User: The antibody in this design covers one continuous face of its target, built from stretches of helix, neighbouring strand residues and the loops between them. Charged side chains and greasy ones sit close together there. The target is a DNA-binding NtrC family response regulator from Pseudoxanthomonas.
Target sequence: MEKVRRVLFVEDEPDIAEVVADALSSEGFEVCVAANGRDALELLHTGIPFDSVITDVSMPDGVSGIDVAHEAARLNPAAKIIVASGHQLGHLPQLPERFEFIPKPYRLMGLLNAIS
Starting antibody, heavy and light chains: VH: QVQLVQSGAEVKKPGASVKVSCKASGYTFDYYALHWVRQAPGQGLEWMGTIGPGEDQINYAQKFQGRVSMTRDTSTSTVYMELSSLRYEDTAVYYCARLTFVKPVVVRRKPSLILDYWGQGTLVTVSS VL: QSVLTQPASVSGSPGQSITISCTGTSSDIGRYDGVSWYQQHPGKAPKLMIYEVSKRRSGVSSRFSGSKSGNTASLTISGLQAEDEADYYCFSLDRNDIFVFGGGTKLTVL

Backbone model:
Amino acid sequence: MEKVRRVLFVEDEPDIAEVVADALSSEGFEVCVAANGRDALELLHTGIPFDSVITDVSMPDGVSGIDVAHEAARLNPAAKIIVASGHQLGHLPQLPERFEFIPKPYRLMGLLNAIS
Amino acid sequence: QVQLVQSGAEVKKPGASVKVSCKASGYTFDYYALHWVRQAPGQGLEWMGTIGPGEDQINYAQKFQGRVSMTRDTSTSTVYMELSSLRYEDTAVYYCARLTFVKPVVVRRKPSLILDYWGQGTLVTVSS
Amino acid sequence: QSVLTQPASVSGSPGQSITISCTGTSSDIGRYDGVSWYQQHPGKAPKLMIYEVSKRRSGVSSRFSGSKSGNTASLTISGLQAEDEADYYCFSLDRNDIFVFGGGTKLTVL
């Protein structure tokens, strides 16, 4: 673990965002939280590098987590992309194989294992 | 410790191009984006663009779109900014600056970005 | 590209307090909590003084403070000293232009 790992965590529920971001920080990640898809896209477009992106599918303001995931993958082909949803995978738009899907509700350790 | 050292002053004719370098040291080059900012004589600071470590992590200010090109060489920890089709009003000091994320005390706050280290500046003079 | 509005100049006497305003819109200052302030002495590169609205960079005097209300950020310098004479710039993220600087304020110490 010789380098800083920067994570974009997209979550519109503030209590969830706080708990998860604290857990990620405790694991040594540098965490940037976005409350919605538009904010996430704005951050991605600043040029700040993110090694990983964790996003919900359904968010306010009409920009889906899937849109964020695709843009993150376009900007950094090596980024680890994790998509969280309460919907079963079969009810979602077809996801690229490189994206990792995590069903909600997820356990904190499950998320930490997926991003590591 | 952290240093950004830029190439020397240049004098160019209108219509020419200039390429300014910014060599970084004292930090892990690939963890940060670099900002290019210029300042015409007696004028304020003007953002030109930002280059991240990723291939498509380059954003140019609309005013410079089509005339500016930014590149990055990880092997020498150096960023380049090239401005083409130079005009008299392009006479300015050109700065590189390191862009970084500031971790907020309150997690749900929107992120803060800062320019924490700056190069010494490169004067580019456009004259006939 | 937009520019945050700052007064062109402010002045004060040694020992006084002065405030420099930085006014934007709901797309920049009003949207983000990340306003930063830079000091620039003649012939020198800008230097980061205040970030995240009100936090001082290590080594910056406690005479410098920052605040924000609505679409306006403020930099206050108390106990004004001769070396404070410089140009001051605010900086913010912007939803439309990605990044935006203020027009700059020349501080004169009389």
What holds the starting complex together?

Advisor: Every structure and every effect on binding here comes from a structure prediction model's assessment of the interface, not from experiment. Residues are numbered sequentially along each chain.

The modelled heavy chain does most of the work. Its CDR-H1 Tyr31 lies on target Lys3 and Val4. In CDR-H2, Asp56 forms a salt bridge with target Arg74, and Gln57 rests on target Leu75. In CDR-H3, Phe101 and Pro111 cover the strand around target Cys32, Leu113 sits against target Thr46 and Ile48, and Lys110 pairs with target Asp39. The light chain adds Arg31 and Arg95 near target Glu42, and Phe99 against target Thr46.

User: Begin with CDR-H3. What does heavy-chain p.Arg108Asn do?

Advisor: This mutant is predicted to leave the stability of the complex about unchanged, so the starting antibody remains the current lead. Arg108 packs against target Pro14 and forms a salt bridge with target Glu18. Asn108 keeps the first contact and loses the second. The salt bridge probably contributes little here.

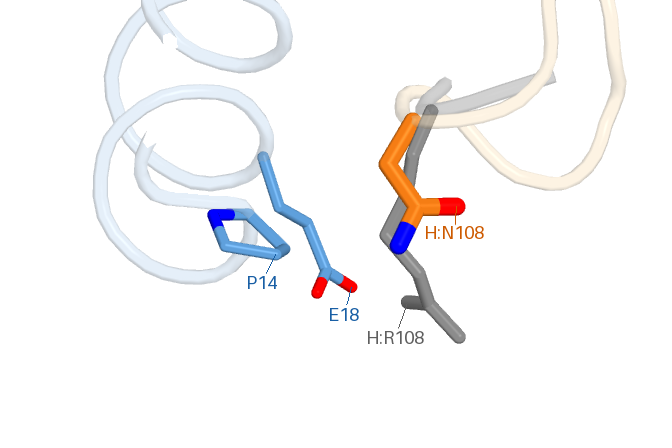
Heavy-chain p.Arg108Asn beside target Pro14 and Glu18, with the old side chain in gray, the new one in orange and the target's residues in blue. The close-ups each come from a single predicted structure, whose polar contacts are dashed; the text counts only contacts that most of the models share.

User: Next is CDR-H2, with heavy-chain p.Asp56Phe. It removes a charge.

Advisor: The substitution is predicted to stabilize the complex, and it becomes the current lead. Asp56 gives up its salt bridge with target Arg74. Phe56 instead lies against target Leu75, and the two backbones hydrogen-bond. A likely reason is that an aromatic ring suits a leucine better than a charged group does. Elsewhere, heavy-chain Gln57 now hydrogen-bonds to the backbone of target Ile48, and light-chain Arg95 reaches target Arg38 and Glu42.

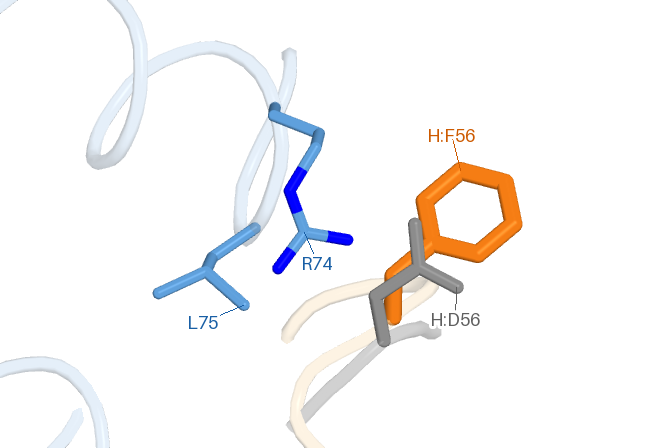
Heavy-chain p.Asp56Phe with target Arg74 and Leu75.

User: And its neighbour, heavy-chain p.Gln57Asn, which shortens the side chain but keeps the amide?

Advisor: That too is predicted to stabilize the complex, and the mutant takes over as the current lead. Gln57 bonds to the backbone of target Ile48 and touches target Leu75. Asn57 bonds to the backbone of target Gly47 and packs there instead. The shorter amide may simply fit better beside this glycine. Heavy-chain Phe101 also shifts, gaining target Phe50 and losing target Glu30.

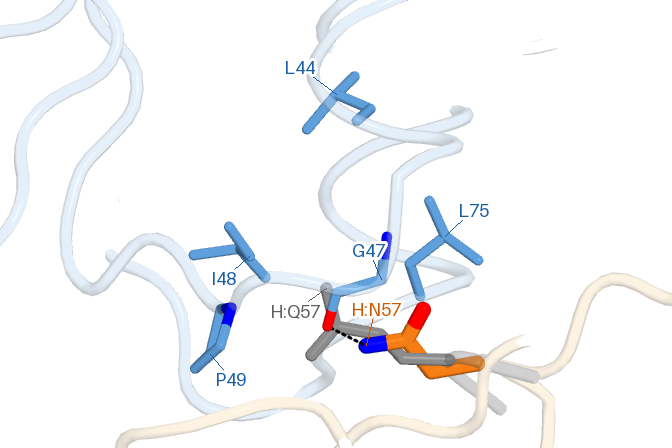
Heavy-chain p.Gln57Asn with target Leu44, Gly47, Ile48, Pro49 and Leu75.

User: Turn to CDR-L3. What happens with light-chain p.Arg95Val?

Advisor: Little changes: the complex is predicted to be about as stable as before, and the current lead stays in place. Arg95 forms a salt bridge with target Glu42 but also sits near the like charge of target Arg38. Val95 keeps only packing on Glu42. Losing an attraction and a repulsion together may roughly balance out.

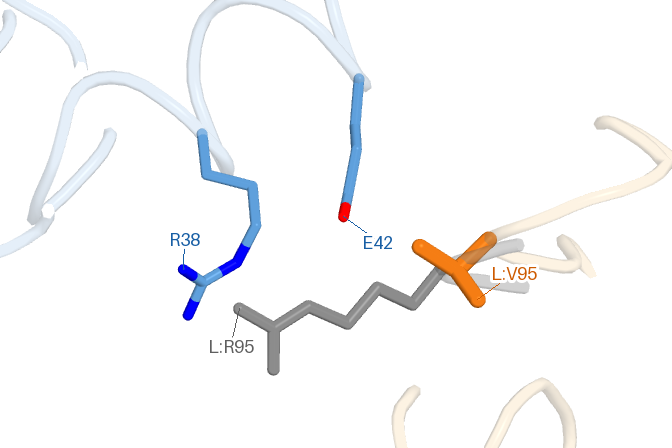
Light-chain p.Arg95Val with target Arg38 and Glu42.

User: In the same loop, light-chain p.Phe99Tyr adds a hydroxyl.

Advisor: Stability is again predicted to be nearly the same, and the current lead is kept. Phe99 packs on target Thr46, whereas Tyr99 hydrogen-bonds to that residue's backbone. Heavy-chain Val107 gains target Val33 while heavy-chain Leu99 loses target Thr46. The new polar contact may only make up for the packing that is lost.

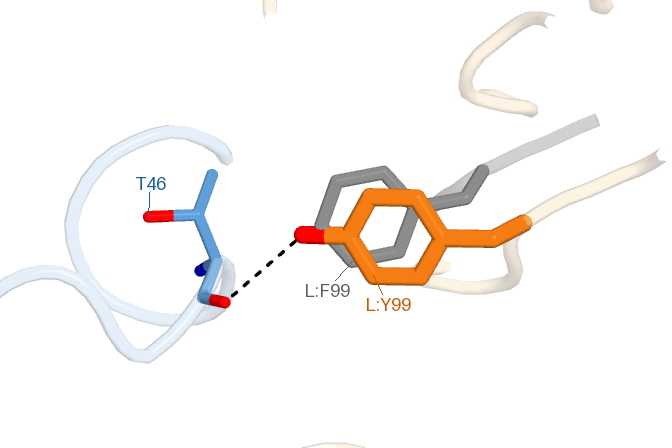
Light-chain p.Phe99Tyr with target Thr46.

User: Back to CDR-H2, where heavy-chain p.Asn57Phe puts a large ring at the position that now holds asparagine.

Advisor: This substitution is predicted to destabilize the complex, so Asn57 stays in the current lead. Phe57 spreads over target His45, Thr46, Gly47 and Leu75 but cannot replace the side-chain hydrogen bond to the backbone of Gly47. Contacts by heavy-chain Leu99 and Phe101 and by light-chain Arg95 disappear as well. Greater coverage apparently does not repay the lost polar contact.

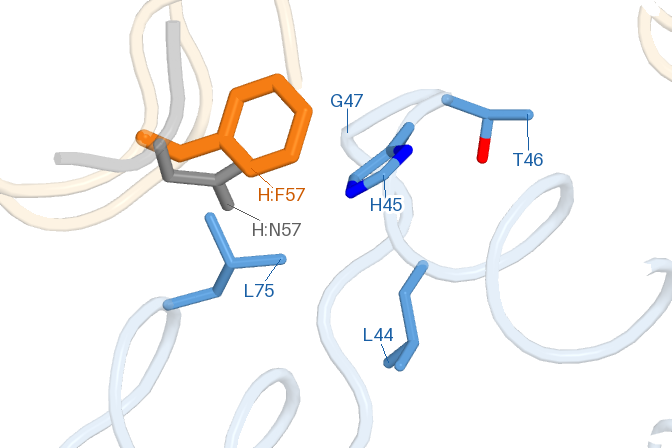
Heavy-chain p.Asn57Phe with target Leu44, His45, Thr46, Gly47 and Leu75.

User: What about heavy-chain p.Gly52Thr, also in CDR-H2?

Advisor: It is predicted to destabilize the complex severely, and the current lead does not change. Gly52 makes only slight contact with target Gly47. With Thr52 the model cannot settle on a reliable placement, so there are no new contacts to interpret. Lack of room for a side chain is a plausible cause.

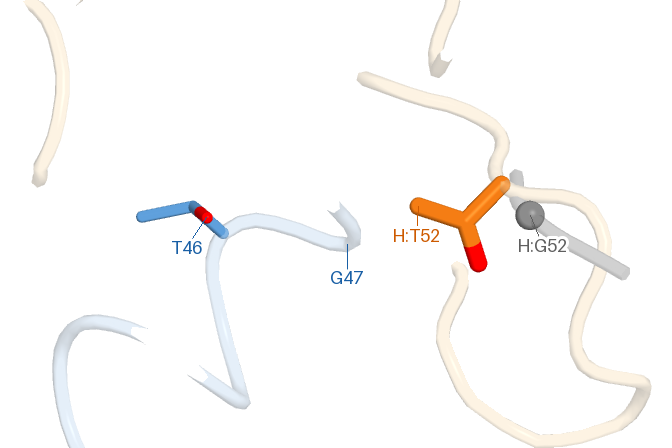
Heavy-chain p.Gly52Thr with target Thr46 and Gly47.

User: Heavy-chain p.Tyr32Trp, in CDR-H1, swaps one aromatic residue for a larger one.

Advisor: The mutant is predicted to destabilize the complex by a large margin, leaving the current lead as it was. Tyr32 only grazes target Pro49, and the model finds no trustworthy arrangement with Trp32. The contacts do not explain so large an effect.

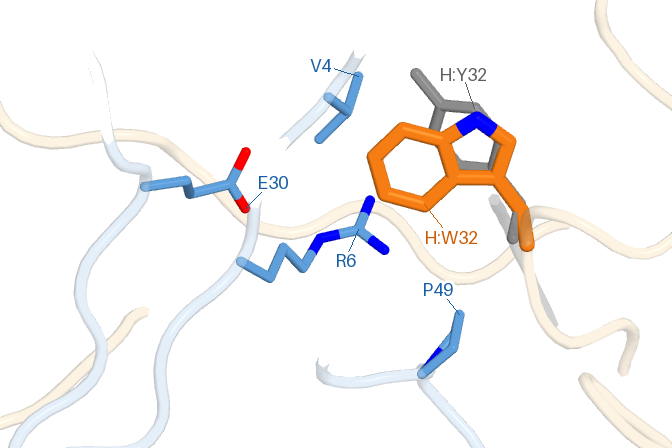
Heavy-chain p.Tyr32Trp, laid onto the earlier design's pose, with target Val4, Arg6, Glu30 and Pro49.

User: Light-chain Arg95 comes up again, this time as p.Arg95Asp, which reverses its charge.

Advisor: A large loss follows: the substitution is predicted to destabilize the complex strongly, and Arg95 remains in the current lead. The arginine bonds with target Glu42 despite lying near target Arg38. Asp95 yields no dependable pose. It should repel Glu42 but attract Arg38, so charge alone does not settle the matter.

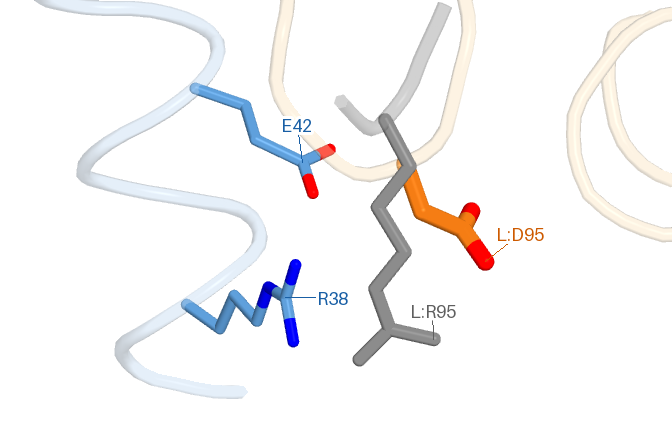
Light-chain p.Arg95Asp, laid onto the earlier design's pose, with target Arg38 and Glu42.

User: In CDR-H1, heavy-chain p.Tyr31Asp trades an aromatic ring for a small acid.

Advisor: Here the mutant is predicted to stabilize the complex greatly, and it becomes the current lead. Tyr31 packs on target Lys3 and Val4, while its backbone bonds to target Arg6. Asp31 retains all of that and adds a salt bridge with Lys3 and a side-chain hydrogen bond to the backbone of Val4. An acid beside a lysine is a natural match. Heavy-chain His35 and Thr50 also gain hydrogen bonds to the backbone of target Thr46, although Phe101 loses contacts with target Arg6, Ile48 and Phe50.

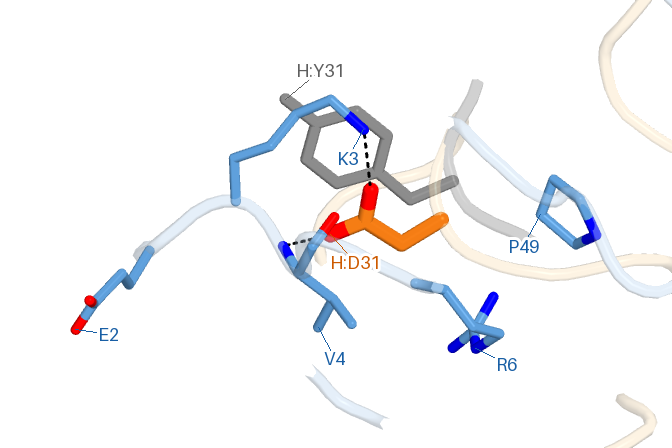
Heavy-chain p.Tyr31Asp with target Glu2, Lys3, Val4, Arg6 and Pro49.

User: Now CDR-H3 again: heavy-chain p.Lys103Leu.

Advisor: It is predicted to destabilize the complex, so Lys103 is retained in the current lead. The lysine hydrogen-bonds to target Ser25; Leu103 packs on target Glu30 instead. A nonpolar side chain against an acid is probably a poor exchange for that bond. The light chain gains polar contacts, Arg31 with target Asp39 and Tyr32 with target Glu42, yet the overall prediction is still worse.

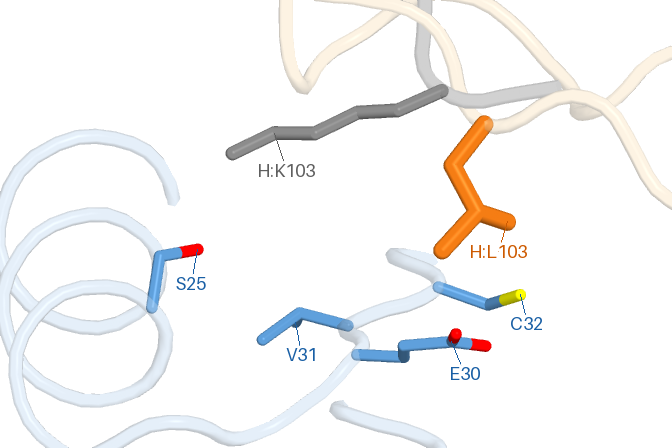
Heavy-chain p.Lys103Leu with target Ser25, Glu30, Val31 and Cys32.

User: Does heavy-chain p.Asp31Phe, which returns an aromatic ring to CDR-H1, behave differently?

Advisor: The substitution is predicted to destabilize the complex heavily, and the current lead keeps Asp31. Phe31 still packs on target Lys3 and Val4, and its backbone still bonds to target Arg6. It loses the salt bridge and the side-chain hydrogen bond, and the His35 and Thr50 bonds to target Thr46 vanish too. Packing alone does not appear to replace the acid's polar contacts.

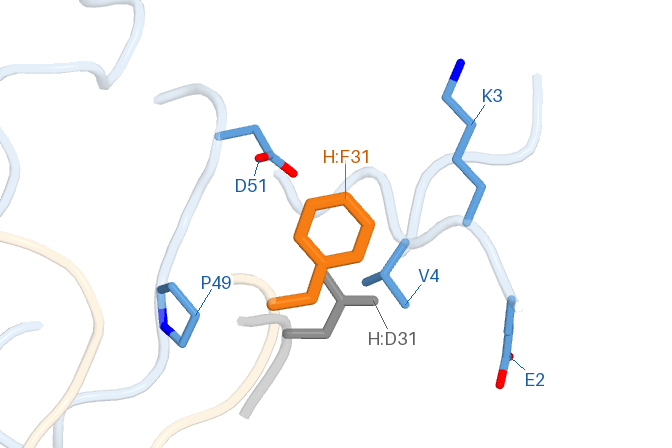
Heavy-chain p.Asp31Phe with target Glu2, Lys3, Val4, Pro49 and Asp51.

User: Consider heavy-chain p.Gly52Arg, a long charged side chain at the CDR-H2 glycine.

Advisor: This mutant is predicted to destabilize the complex drastically; the current lead is unaltered. As with Thr52, the model gives no placement worth interpreting. Gly52 lies close to target Gly47, and the added bulk may be what cannot be accommodated.

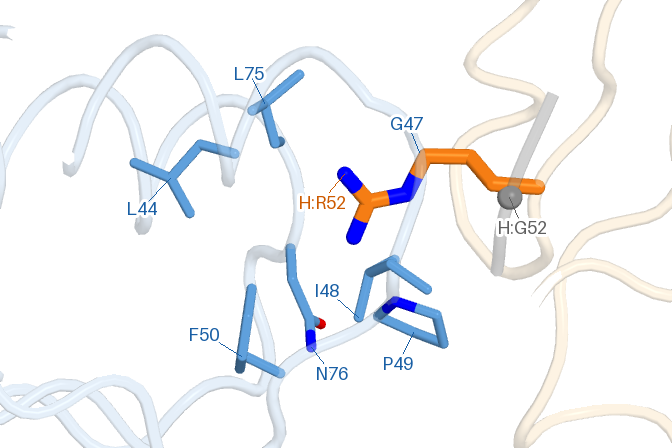
Heavy-chain p.Gly52Arg with target Leu44, Gly47, Ile48, Pro49, Phe50, Leu75 and Asn76.

User: Two residues along, heavy-chain p.Gly54Gln offers an amide.

Advisor: Gln54 is predicted to destabilize the complex, so the glycine stays in the current lead. Gly54 has only faint contact with target Leu75 and Asn76. Gln54 packs on target Pro49 and Asn76 and hydrogen-bonds to the backbone of target Phe50, while heavy-chain Leu99 loses target Ile48. The contacts gained do not explain the worse result.

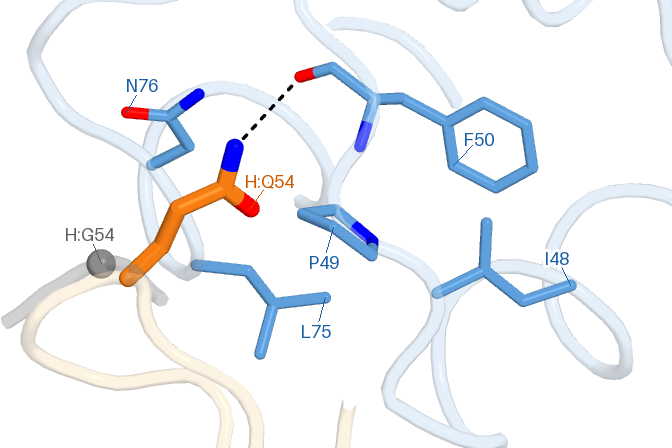
Heavy-chain p.Gly54Gln with target Ile48, Pro49, Phe50, Leu75 and Asn76.

User: At the edge of CDR-H1, what does heavy-chain p.Tyr27Trp do?

Advisor: Its effect is predicted to be negligible, and the current lead carries on with Tyr27. Both the tyrosine and the tryptophan make only marginal contact with target Met1, which likely explains why the exchange matters so little.

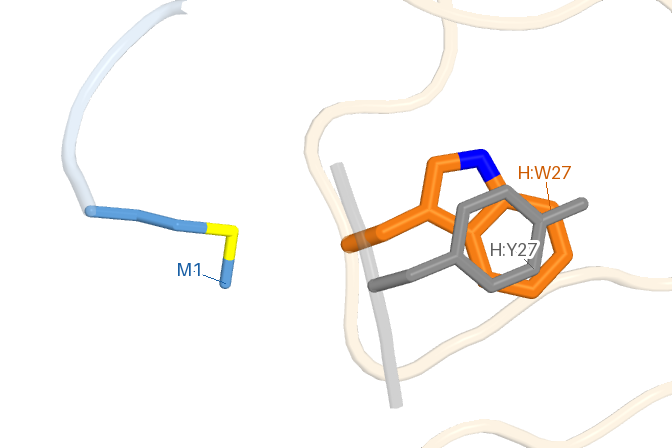
Heavy-chain p.Tyr27Trp with target Met1.

User: And heavy-chain p.Leu113Asn, in CDR-H3?

Advisor: The complex is predicted to be strongly destabilized, and Leu113 stays. The leucine packs on target Ile48; Asn113 has only weak contact with target Leu43, Thr46 and Ile48. A polar amide is probably a poor partner for this greasy patch. Several light-chain contacts shift too, including loss of the salt bridge from Arg95 to target Asp39.

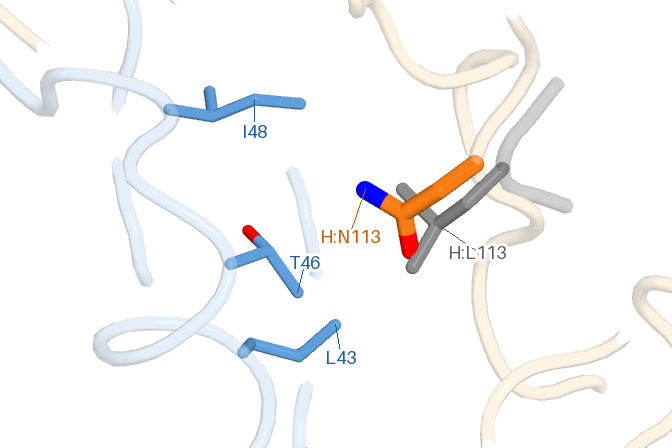
Heavy-chain p.Leu113Asn with target Leu43, Thr46 and Ile48.

User: Which antibody is the overall best, then?

Advisor: It is the one carrying three heavy-chain substitutions, p.Asp56Phe, p.Gln57Asn and p.Tyr31Asp, and it is predicted to be far more stable in complex than the start.
Final antibody, heavy and light chains: VH: QVQLVQSGAEVKKPGASVKVSCKASGYTFDDYALHWVRQAPGQGLEWMGTIGPGEFNINYAQKFQGRVSMTRDTSTSTVYMELSSLRYEDTAVYYCARLTFVKPVVVRRKPSLILDYWGQGTLVTVSS VL: QSVLTQPASVSGSPGQSITISCTGTSSDIGRYDGVSWYQQHPGKAPKLMIYEVSKRRSGVSSRFSGSKSGNTASLTISGLQAEDEADYYCFSLDRNDIFVFGGGTKLTVL

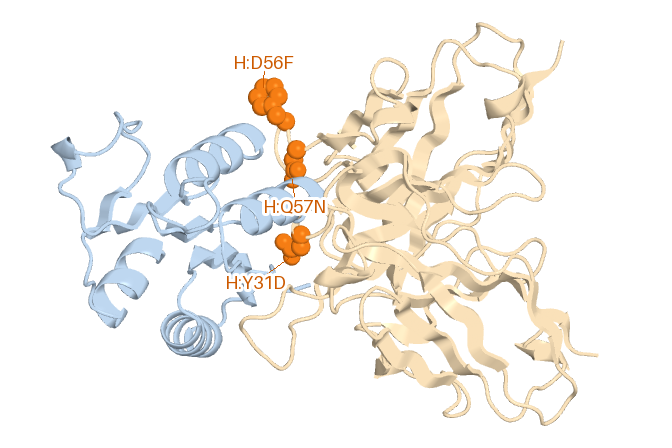
The whole final complex, with the target in pale blue, the binder in pale orange and the side chains that differ from the start as orange spheres.

User: What does this target want from a binder?

Advisor: The predictions favor a heavy chain that matches each patch in kind. Position 31 calls for an acid, which pairs with target Lys3 and reaches the backbone of Val4; both aromatics tried there do much worse. Position 57 favors a short amide bonding to the backbone of target Gly47, over a longer amide or a ring. At 56, phenylalanine against target Leu75 is preferred to aspartate. Position 113 needs a greasy side chain facing target Ile48, and 103 does better with lysine near target Ser25 than with leucine.

Glycine is favored at 52 and 54. Every larger side chain tried there is predicted to hurt, most severely at 52. Tyr32 is also best left alone, since tryptophan fares badly for reasons the contacts do not show. In the light chain, position 95 accepts arginine or valine but not aspartate.

Heavy-chain 27 and 108 and light-chain 99 tolerate the single changes tried, though the last two, like valine at 95, were judged before Asp31 was in place. Above all, the predictions warn against trading a well-placed polar contact for mere bulk, and against assuming that more contacts mean a better complex.